Biochemist: The target is a bacterial histidine kinase.

Target sequence: MKAHEILKEKGSKVHCTCPEATIMDAVSLLCEHNIGALVVVDGSSAVKGIVTERDVLRNVAACSNSRIKVKDIMTKDVIIGLPDDEIEALMKIMTQKKIRHIPIMDKTSLAGVISIGDILKSLHDEKSTKIRYLESYISSGYM

Starting minibinder sequence: SNIFERIDEAIEEVAGAIAFLARKKPGMADDVAESRGVLQQIIEMKEAGVNPYDVRLLLRRQYLYVMSLVNQ

Structure prediction before any mutation:
Amino acid sequence: MKAHEILKEKGSKVHCTCPEATIMDAVSLLCEHNIGALVVVDGSSAVKGIVTERDVLRNVAACSNSRIKVKDIMTKDVIIGLPDDEIEALMKIMTQKKIRHIPIMDKTSLAGVISIGDILKSLHDEKSTKIRYLESYISSGYM
Amino acid sequence: SNIFERIDEAIEEVAGAIAFLARKKPGMADDVAESRGVLQQIIEMKEAGVNPYDVRLLLRRQYLYVMSLVNQ
């Protein structure tokens, strides 16, 4: 299974913020869209980093200080995935680098963000579908 | 319910979620310890008079984050 297949199922809308946003501005966006990460872009739409709810929670004391900005807590060395990357390779990178989100870039544009939860859900749904099919086949009483 | 009742309920829900993570995922002891520390910091923010709407929002995100670890 490839990254673009997960993006097609979860939706490809990318939620962004800017380096100068406050931490609570980022939290509000994470809540509004029910997502775990925001891509941080500058005024030219260049990717500057990624900020996750884990980044916020690890820095929760800073949330009461409006002088502290997204750029002060974000991950700047963003690891980028490609649409054709295999999900197993992405999981390996996430485990090795201790990260839970990878932005997917399609040439010049953000195609989406894939989380470890997205991959695990996709794998679990595949297994559950096979189990449900077998259970239906057995309970129908024919071979 | 008022904002302070919602905060108290959310604190209990997060504490319960962290306890569930500890029982369900014994290999995540570091994540459990981190989550307990974060909850304690949010409680301290509440007691210090930080905007109660912000405190409630942080508790909501913490709950959802902890439950995402449970579901891994």
């Amino acid at each position: 299974m490839k990254a673009h297949e997960i993006l097609k199922e979860k939706g490809s809308k990318v939620h962004c913020t800017c380096p100068e946003a406050t931490i609570m501005d980022a939290v509000s966006l994470l809540c509004e869209h029910n997502i775990g990460a925001l891509v941080v872009v500058d005024g030219s739409s260049a990717v500057k980093g990624i900020v996750t709810e884990r980044d916020v929670l690890r820095n929760v004391a800073a949330c009461s200080n409006s002088r502290i900005k997204v750029k002060d807590i974000m991950t700047k060395d963003v690891i980028i995935g490609l649409p054709d990357d295999e999900i197993e390779a992405l999981m390996k990178i996430m485990t090795q680098k201790k990260i839970r989100h990878i932005p997917i870039m399609d040439k010049t544009s953000l195609a989406g963000v894939i989380s470890i939860g997205d991959i695990l859900k996709s794998l679990h749904d595949e297994k559950s579908t096979k189990i449900r099919y077998l259970e239906s086949y057995i309970s129908s009483g024919y071979m | 319910s008022n904002i302070f009742e919602r905060i108290d309920e959310a604190i209990e829900e997060v504490a319960g979620a962290i306890a569930f993570l500890a029982r369900k995922k014994p290999g995540m002891a570091d994540d459990v310890a981190e989550s307990r520390g974060v909850l304690q910091q949010i409680i301290e923010m509440k007691e210090a008079g930080v905007n109660p709407y912000d405190v409630r929002l942080l508790l909501r995100r913490q709950y959802l984050y902890v439950m995402s670890l449970v579901n891994q």

Structural biologist: All structures and changes in binding here are computed predictions, unconfirmed by measurement.

Biochemist: With the starting design as parent, what do L57K and L58N do in the binder's third helix?

Structural biologist: The predicted effect is strongly negative. Both leucines lie against target M24 and V27, with binder L57 also reaching C31 and L58 reaching V60 and C63. The variant has no reliable pose. Polar side chains probably suit this nonpolar surface poorly, though the replacements' shares are unknown.

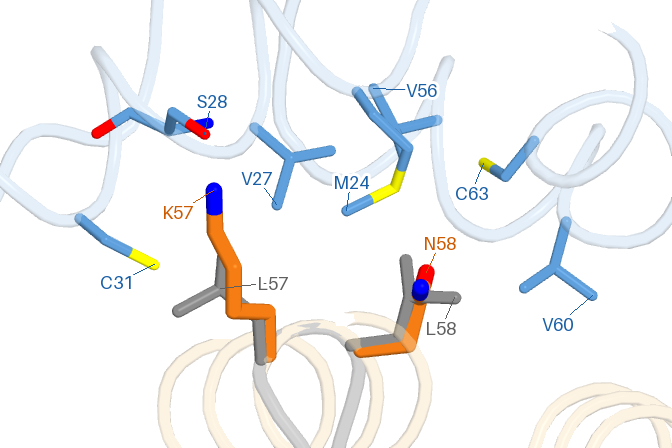
Binder L57K and L58N overlaid on the parent's pose near target M24, V27, C31 and V60, with old side chains gray, new ones orange and target residues blue. These views use one predicted model apiece and draw its polar contacts as dashes; the description keeps to bonds found in a majority of the models.

Biochemist: What about E34D, in the second helix?

Structural biologist: It scores far below the parent. Binder E34 forms salt bridges with target R54 and R58, and the variant cannot be placed with confidence. Aspartate keeps the charge but is one carbon shorter, so reach may matter here.

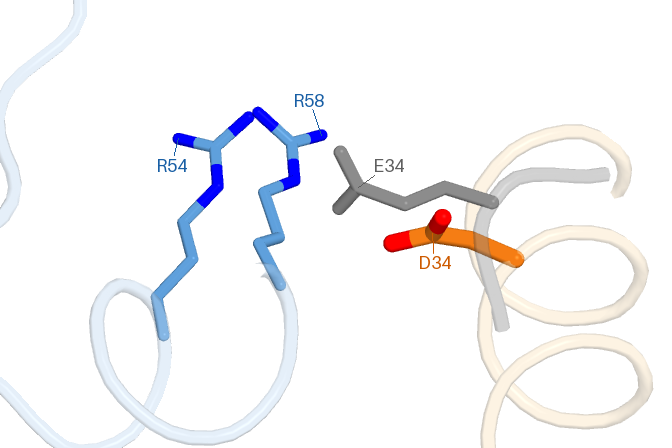
Binder E34D with target R54 and R58.

Biochemist: And D31E together with M45V?

Structural biologist: The calculation disfavors the pair. In the parent's second helix, D31 pairs with target R54 and M45 rests on target V60. Lengthening the acid or shortening the nonpolar side chain could spoil the fit, but the new pose is too uncertain to say.

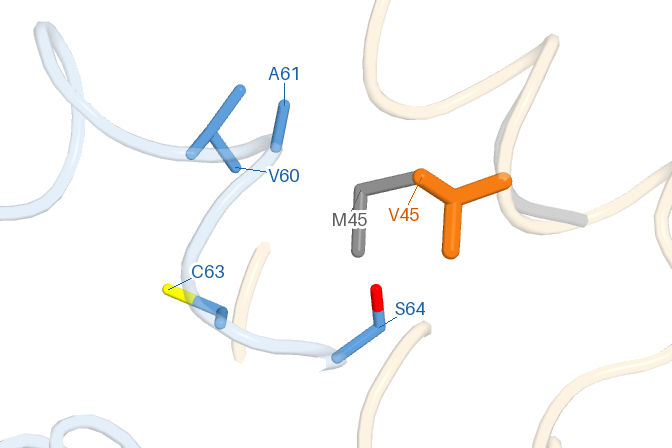
Binder M45V overlaid on the parent's pose near target V60, A61, C63 and S64.

Biochemist: How does Y65Q fare in the third helix?

Structural biologist: It is predicted to impair binding greatly. Binder Y65 lies across target E53, R54 and L57 and hydrogen-bonds to R54. No dependable pose emerges with glutamine, which presumably cannot replace the ring's broad packing surface.

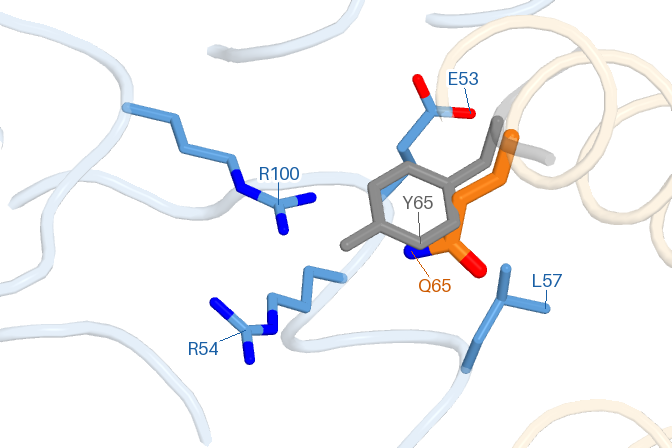
Binder Y65Q with target E53, R54, L57 and R100.

Biochemist: What happens with V38I and L64S?

Structural biologist: The modelled interface improves greatly, and this variant becomes the parent. In the second helix, I38 meets target L57 as valine does, with an extra carbon. In the third, L64 grazes target N34, whereas serine grazes target E53. Binder S68 gains a backbone hydrogen bond to target R100, and binder E34 loses its bridge to target R54. Fuller packing or a smaller, polar edge residue may help, but neither replacement is isolated.

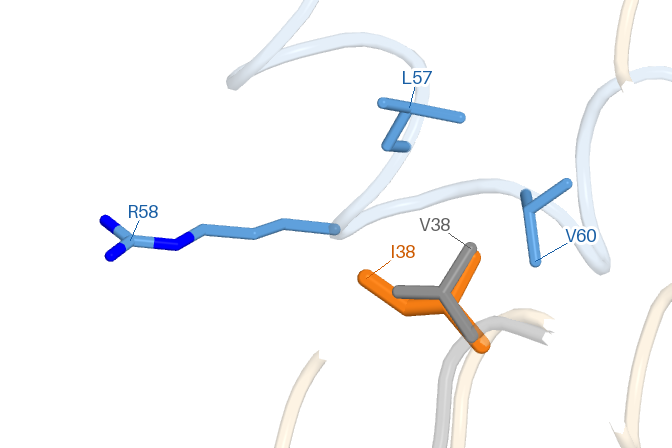
Binder V38I with target L57, R58 and V60.

Biochemist: What do L57I and R61W do to that parent?

Structural biologist: The modelled interface deteriorates sharply. Binder R61 touches target L30 and C31, hydrogen-bonds to the backbone of L30 and I35, and bridges to E53. Tryptophan instead contacts target V27, L30, V56 and L57 and hydrogen-bonds to E53. Binder I57 keeps target C31 but loses M24. Although binder S68 gains a bond to target R54, binder E34, M45 and V50 lose packing, suggesting that the bulky ring may shift the binder.

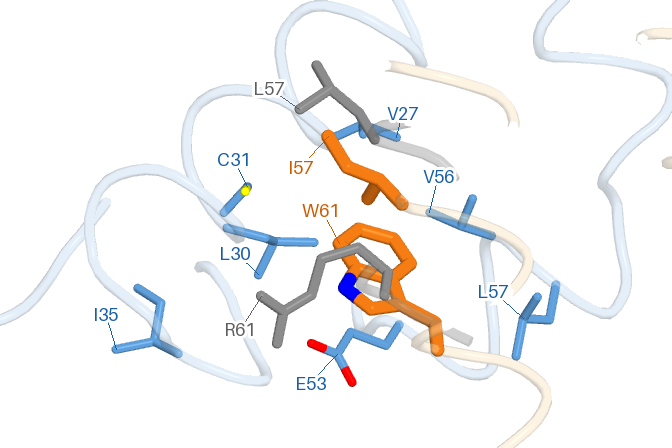
Binder R61W and L57I with target V27, L30, C31, E53, V56 and L57.

Biochemist: And S64E on its own?

Structural biologist: It is strongly disfavored by the calculation. Binder S64 only brushes target E53, and glutamate brushes both N34 and E53. Binder R60 gains a hydrogen bond to the target C31 backbone, while binder S68 loses its backbone bond to target R100. Repulsion from E53 is plausible, though such faint contacts hardly explain so large an effect.

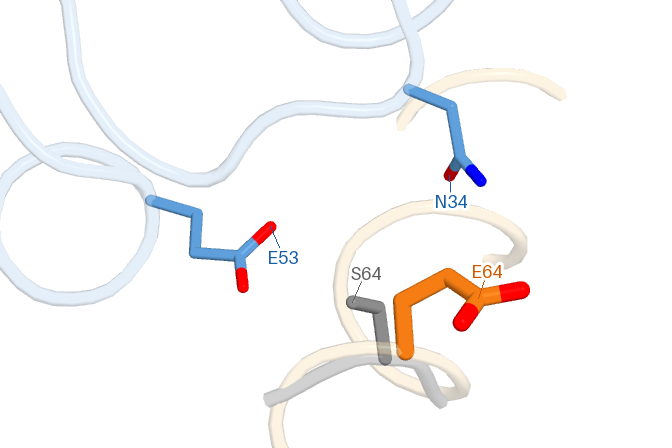
Binder S64E with target N34 and E53.

Biochemist: Suppose the binder carries R60F and Y65E.

Structural biologist: That variant scores far below the parent. Binder R60 leans on target C31, while phenylalanine finds no lasting partner. Binder E65 gains a salt bridge to target R100, but loses tyrosine's packing on target R54 and sits near the like-charged E53. Hydrogen bonds from binder R61 and S68 also disappear. Given Y65Q, losing the ring probably contributes.

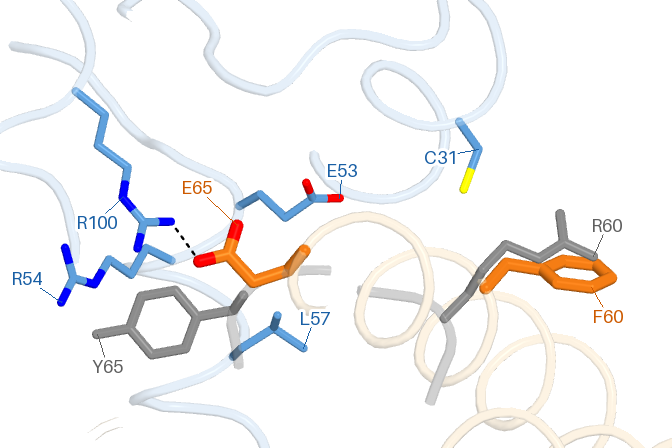
Binder Y65E and R60F with target C31, E53, R54, L57 and R100.

Biochemist: What about S1H with R60K?

Structural biologist: The predicted effect is negative. Neither residue at the binder's N-terminus steadily touches the target, and lysine loses arginine's contact with target C31. That loss seems the likelier cause, although S1H cannot be excluded.

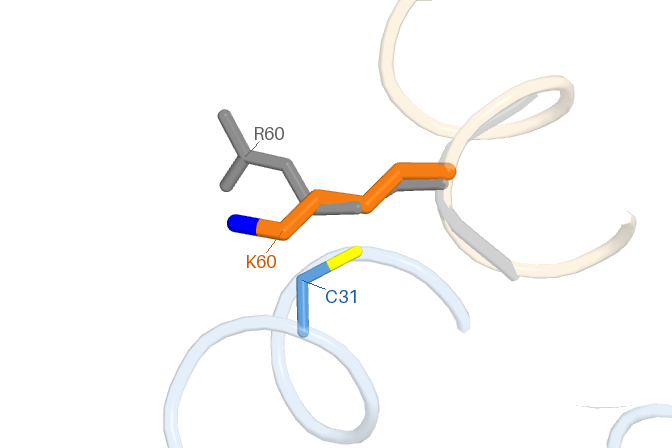
Binder R60K with target C31.

Biochemist: How does Q62L compare?

Structural biologist: It scores about level with the parent, which stays. Either side chain at this third-helix position rests on target L57, and binder I38 adds contact with target V60. Extra hydrophobicity here brings no evident benefit.

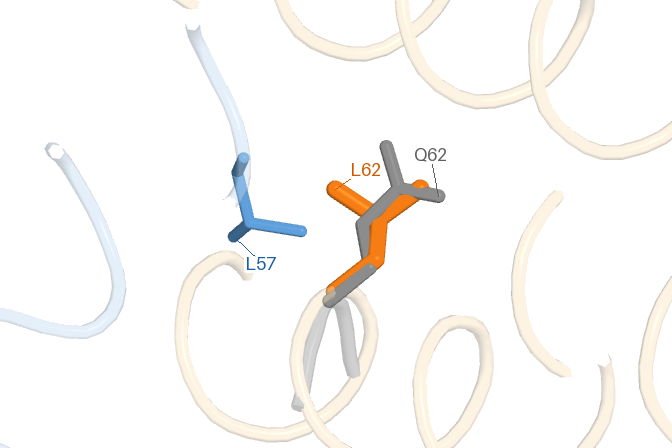
Binder Q62L with target L57.

Biochemist: And next door, R61L?

Structural biologist: It is predicted to improve binding, and the variant becomes the parent. Arginine's backbone hydrogen bonds and salt bridge go, while leucine nestles among target V27, L30, C31, E53, V56 and L57. Binder S64 also gains a hydrogen bond to target E53. This largely nonpolar pocket seems to prefer a compact hydrophobic residue, perhaps because burying a charge is costly.

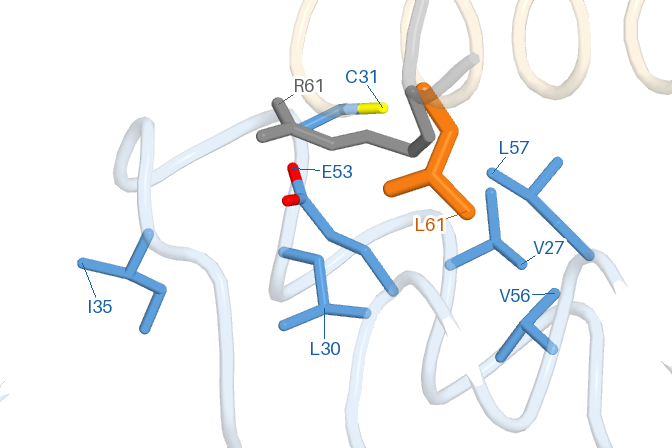
Binder R61L with target V27, L30, C31, E53, V56 and L57.

Biochemist: What does F20E do in the first helix?

Structural biologist: The predicted effect is neutral, and it is not carried forward. Neither side chain makes a persistent target contact, which probably explains the tolerance of such different chemistry.

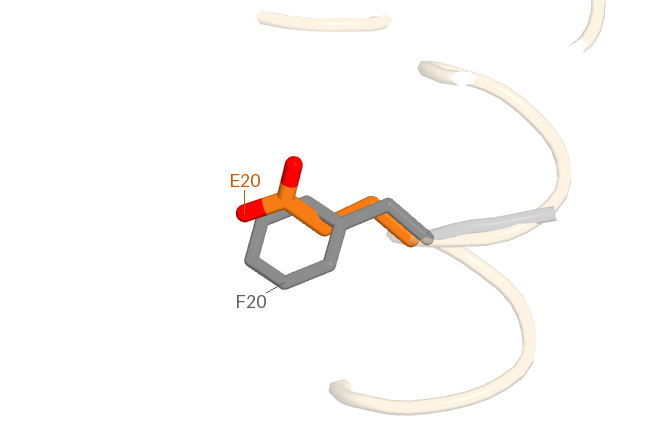
Binder F20E, with no target residue near enough to draw.

Biochemist: What does Q62Y give?

Structural biologist: The modelled interface deteriorates. Tyrosine touches target L57 as glutamine does, and the binder's own L57 gains contact with target V27 and S28. These contacts do not explain the decline, though with leucine tolerated at 62, the ring may simply be too large.

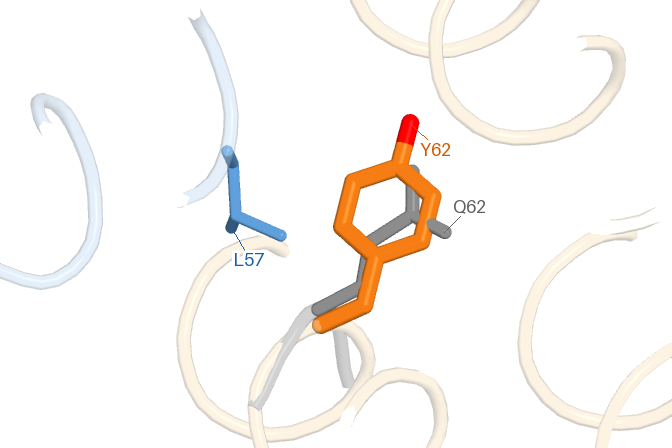
Binder Q62Y with target L57.

Biochemist: And L69W, near the end of the third helix?

Structural biologist: Predicted binding is essentially unchanged, so the parent stays. Binder L69 skims target R100, and tryptophan lies against it more fully. Added contact at this apparently peripheral site seems to count for little.

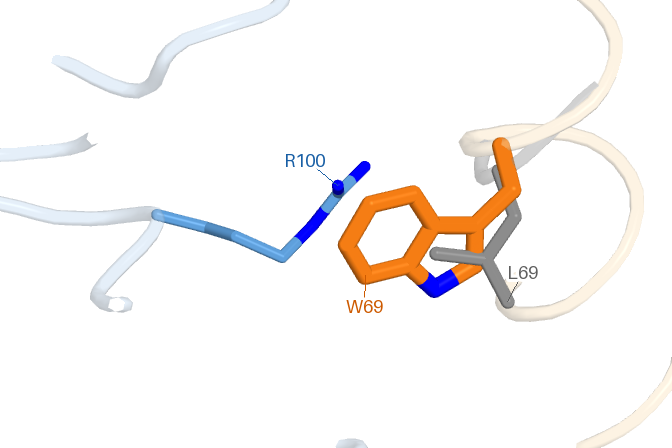
Binder L69W with target R100.

Biochemist: How about E34R combined with L61R?

Structural biologist: The calculation heavily disfavors it and yields no trustworthy pose. The parent's E34 bridges to target R58, where arginine would bring a like charge, and its L61 fills the pocket around target V27 and L30. Restoring R61 undoes a favorable replacement, and repulsion at 34 may add to the cost.

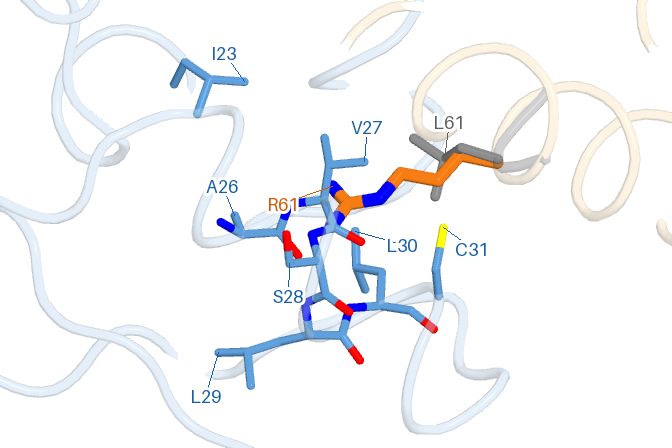
Binder L61R overlaid on the parent's pose near target V27, L30 and C31.

Biochemist: What is the effect of D54N?

Structural biologist: The variant scores much like the parent and is not kept. Both aspartate and asparagine sit against target M24, so this third-helix contact apparently needs no charge.

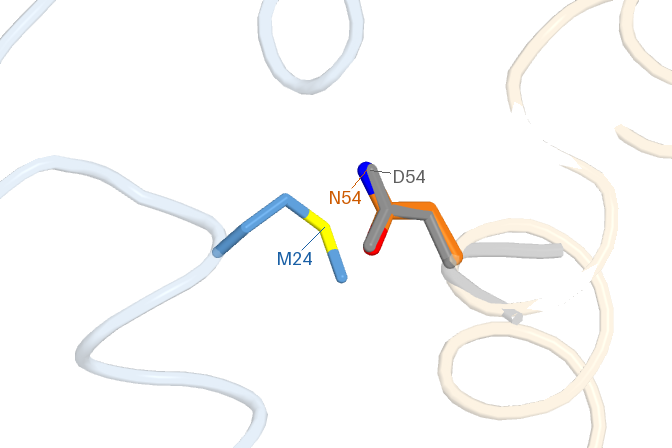
Binder D54N with target M24.

Biochemist: And L69E?

Structural biologist: The calculation shows no real preference, so leucine stays. Glutamate turns a glancing contact with target R100 into packing and a salt bridge. Binder Y65 and Q72 gain contacts with target R100 and I116, respectively, but binder S68 loses its backbone bond to R100. The changes may offset each other, and exposed salt bridges often add little.

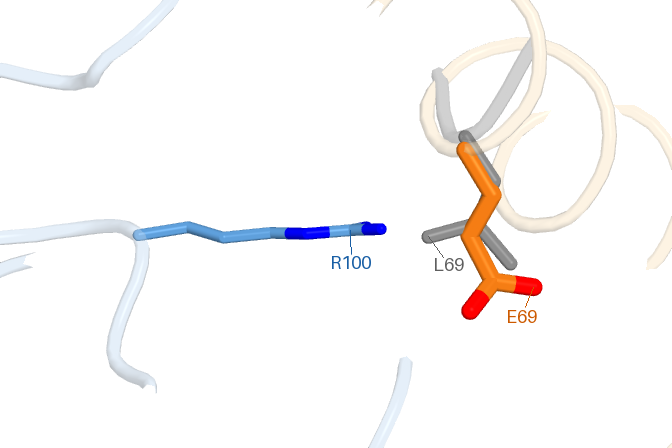
Binder L69E with target R100.

Biochemist: What happens with L57F in the binder?

Structural biologist: The modelled interface holds about even, and the parent is retained. Leucine touches target M24 and C31, while phenylalanine keeps only C31. Reaching M24 from this position appears dispensable.

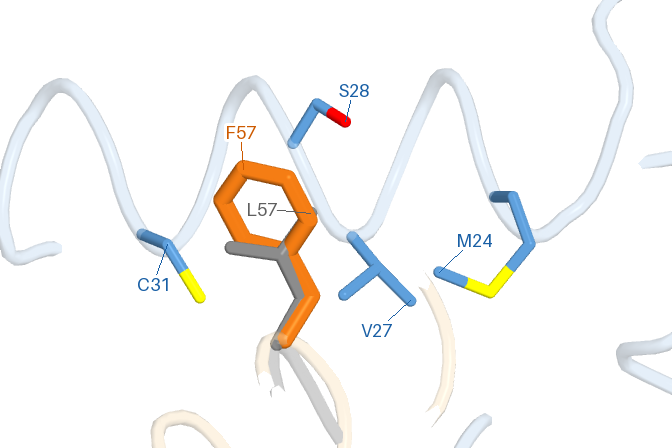
Binder L57F with target M24, V27, S28 and C31.

Biochemist: And E34F with L69P?

Structural biologist: Together they are predicted to impair binding. Binder F34 trades the salt bridge to target R58 for packing on R54, L57 and R58. Proline contacts target G117 instead of R100. Binder L57 and Y65 gain contacts, but binder S68 and Q72 lose their hydrogen bonds to target R100. The missing bridge, proline's tendency to distort helices, or both could be responsible.

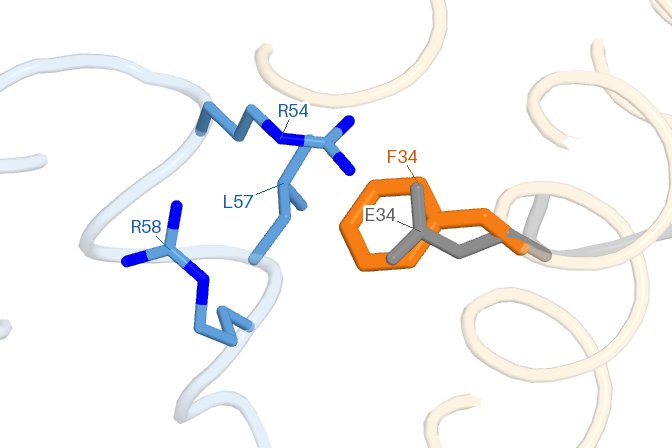
Binder E34F with target R54, L57 and R58.

Biochemist: Which design ranks highest overall?

Structural biologist: The one carrying V38I, R61L and L64S, which scores far above the start.

Its sequence: SNIFERIDEAIEEVAGAIAFLARKKPGMADDVAESRGILQQIIEMKEAGVNPYDVRLLLRLQYSYVMSLVNQ

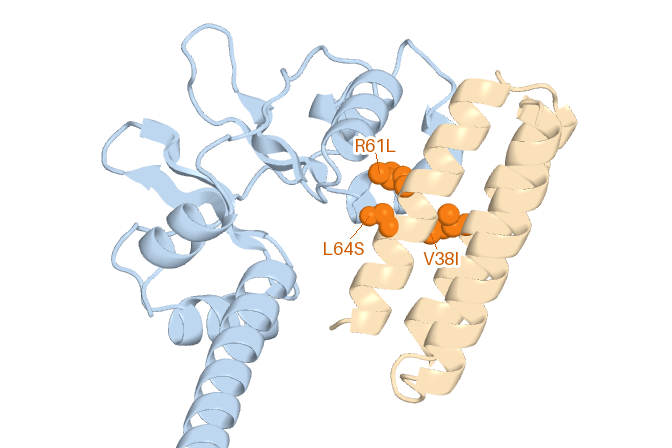
The whole final complex, with the target pale blue, the binder pale orange and the side chains from V38I, R61L and L64S as orange spheres.

Biochemist: What does this target want from a binder?

Structural biologist: The predictions favor a nonpolar face against the target's helical patch of M24, V27, L30, C31, V56, L57 and V60. The binder's third helix supplies leucines at 58 and 61, leucine or phenylalanine at 57, and tyrosine at 65, while its second helix adds I38, I42 and M45.

Around that core, they favor glutamate at binder 34 to reach target R58, arginine at 60 against target C31, and serine at 64 beside target E53, although the support for R60, M45 and I38 comes from paired replacements. Binder S68 and Q72 hydrogen-bond to target R100, and binder positions 20, 54 and 69 allow some variation.

The calculations argue against shortening binder E34, exchanging Y65 for glutamine, or placing glutamate at 64 or tyrosine at 62. Less directly, they disfavor polar residues at binder 57 and 58, tryptophan at 61, arginine at 34 and proline at 69. Overall, they favor a well-fitted nonpolar center over simply adding contacts.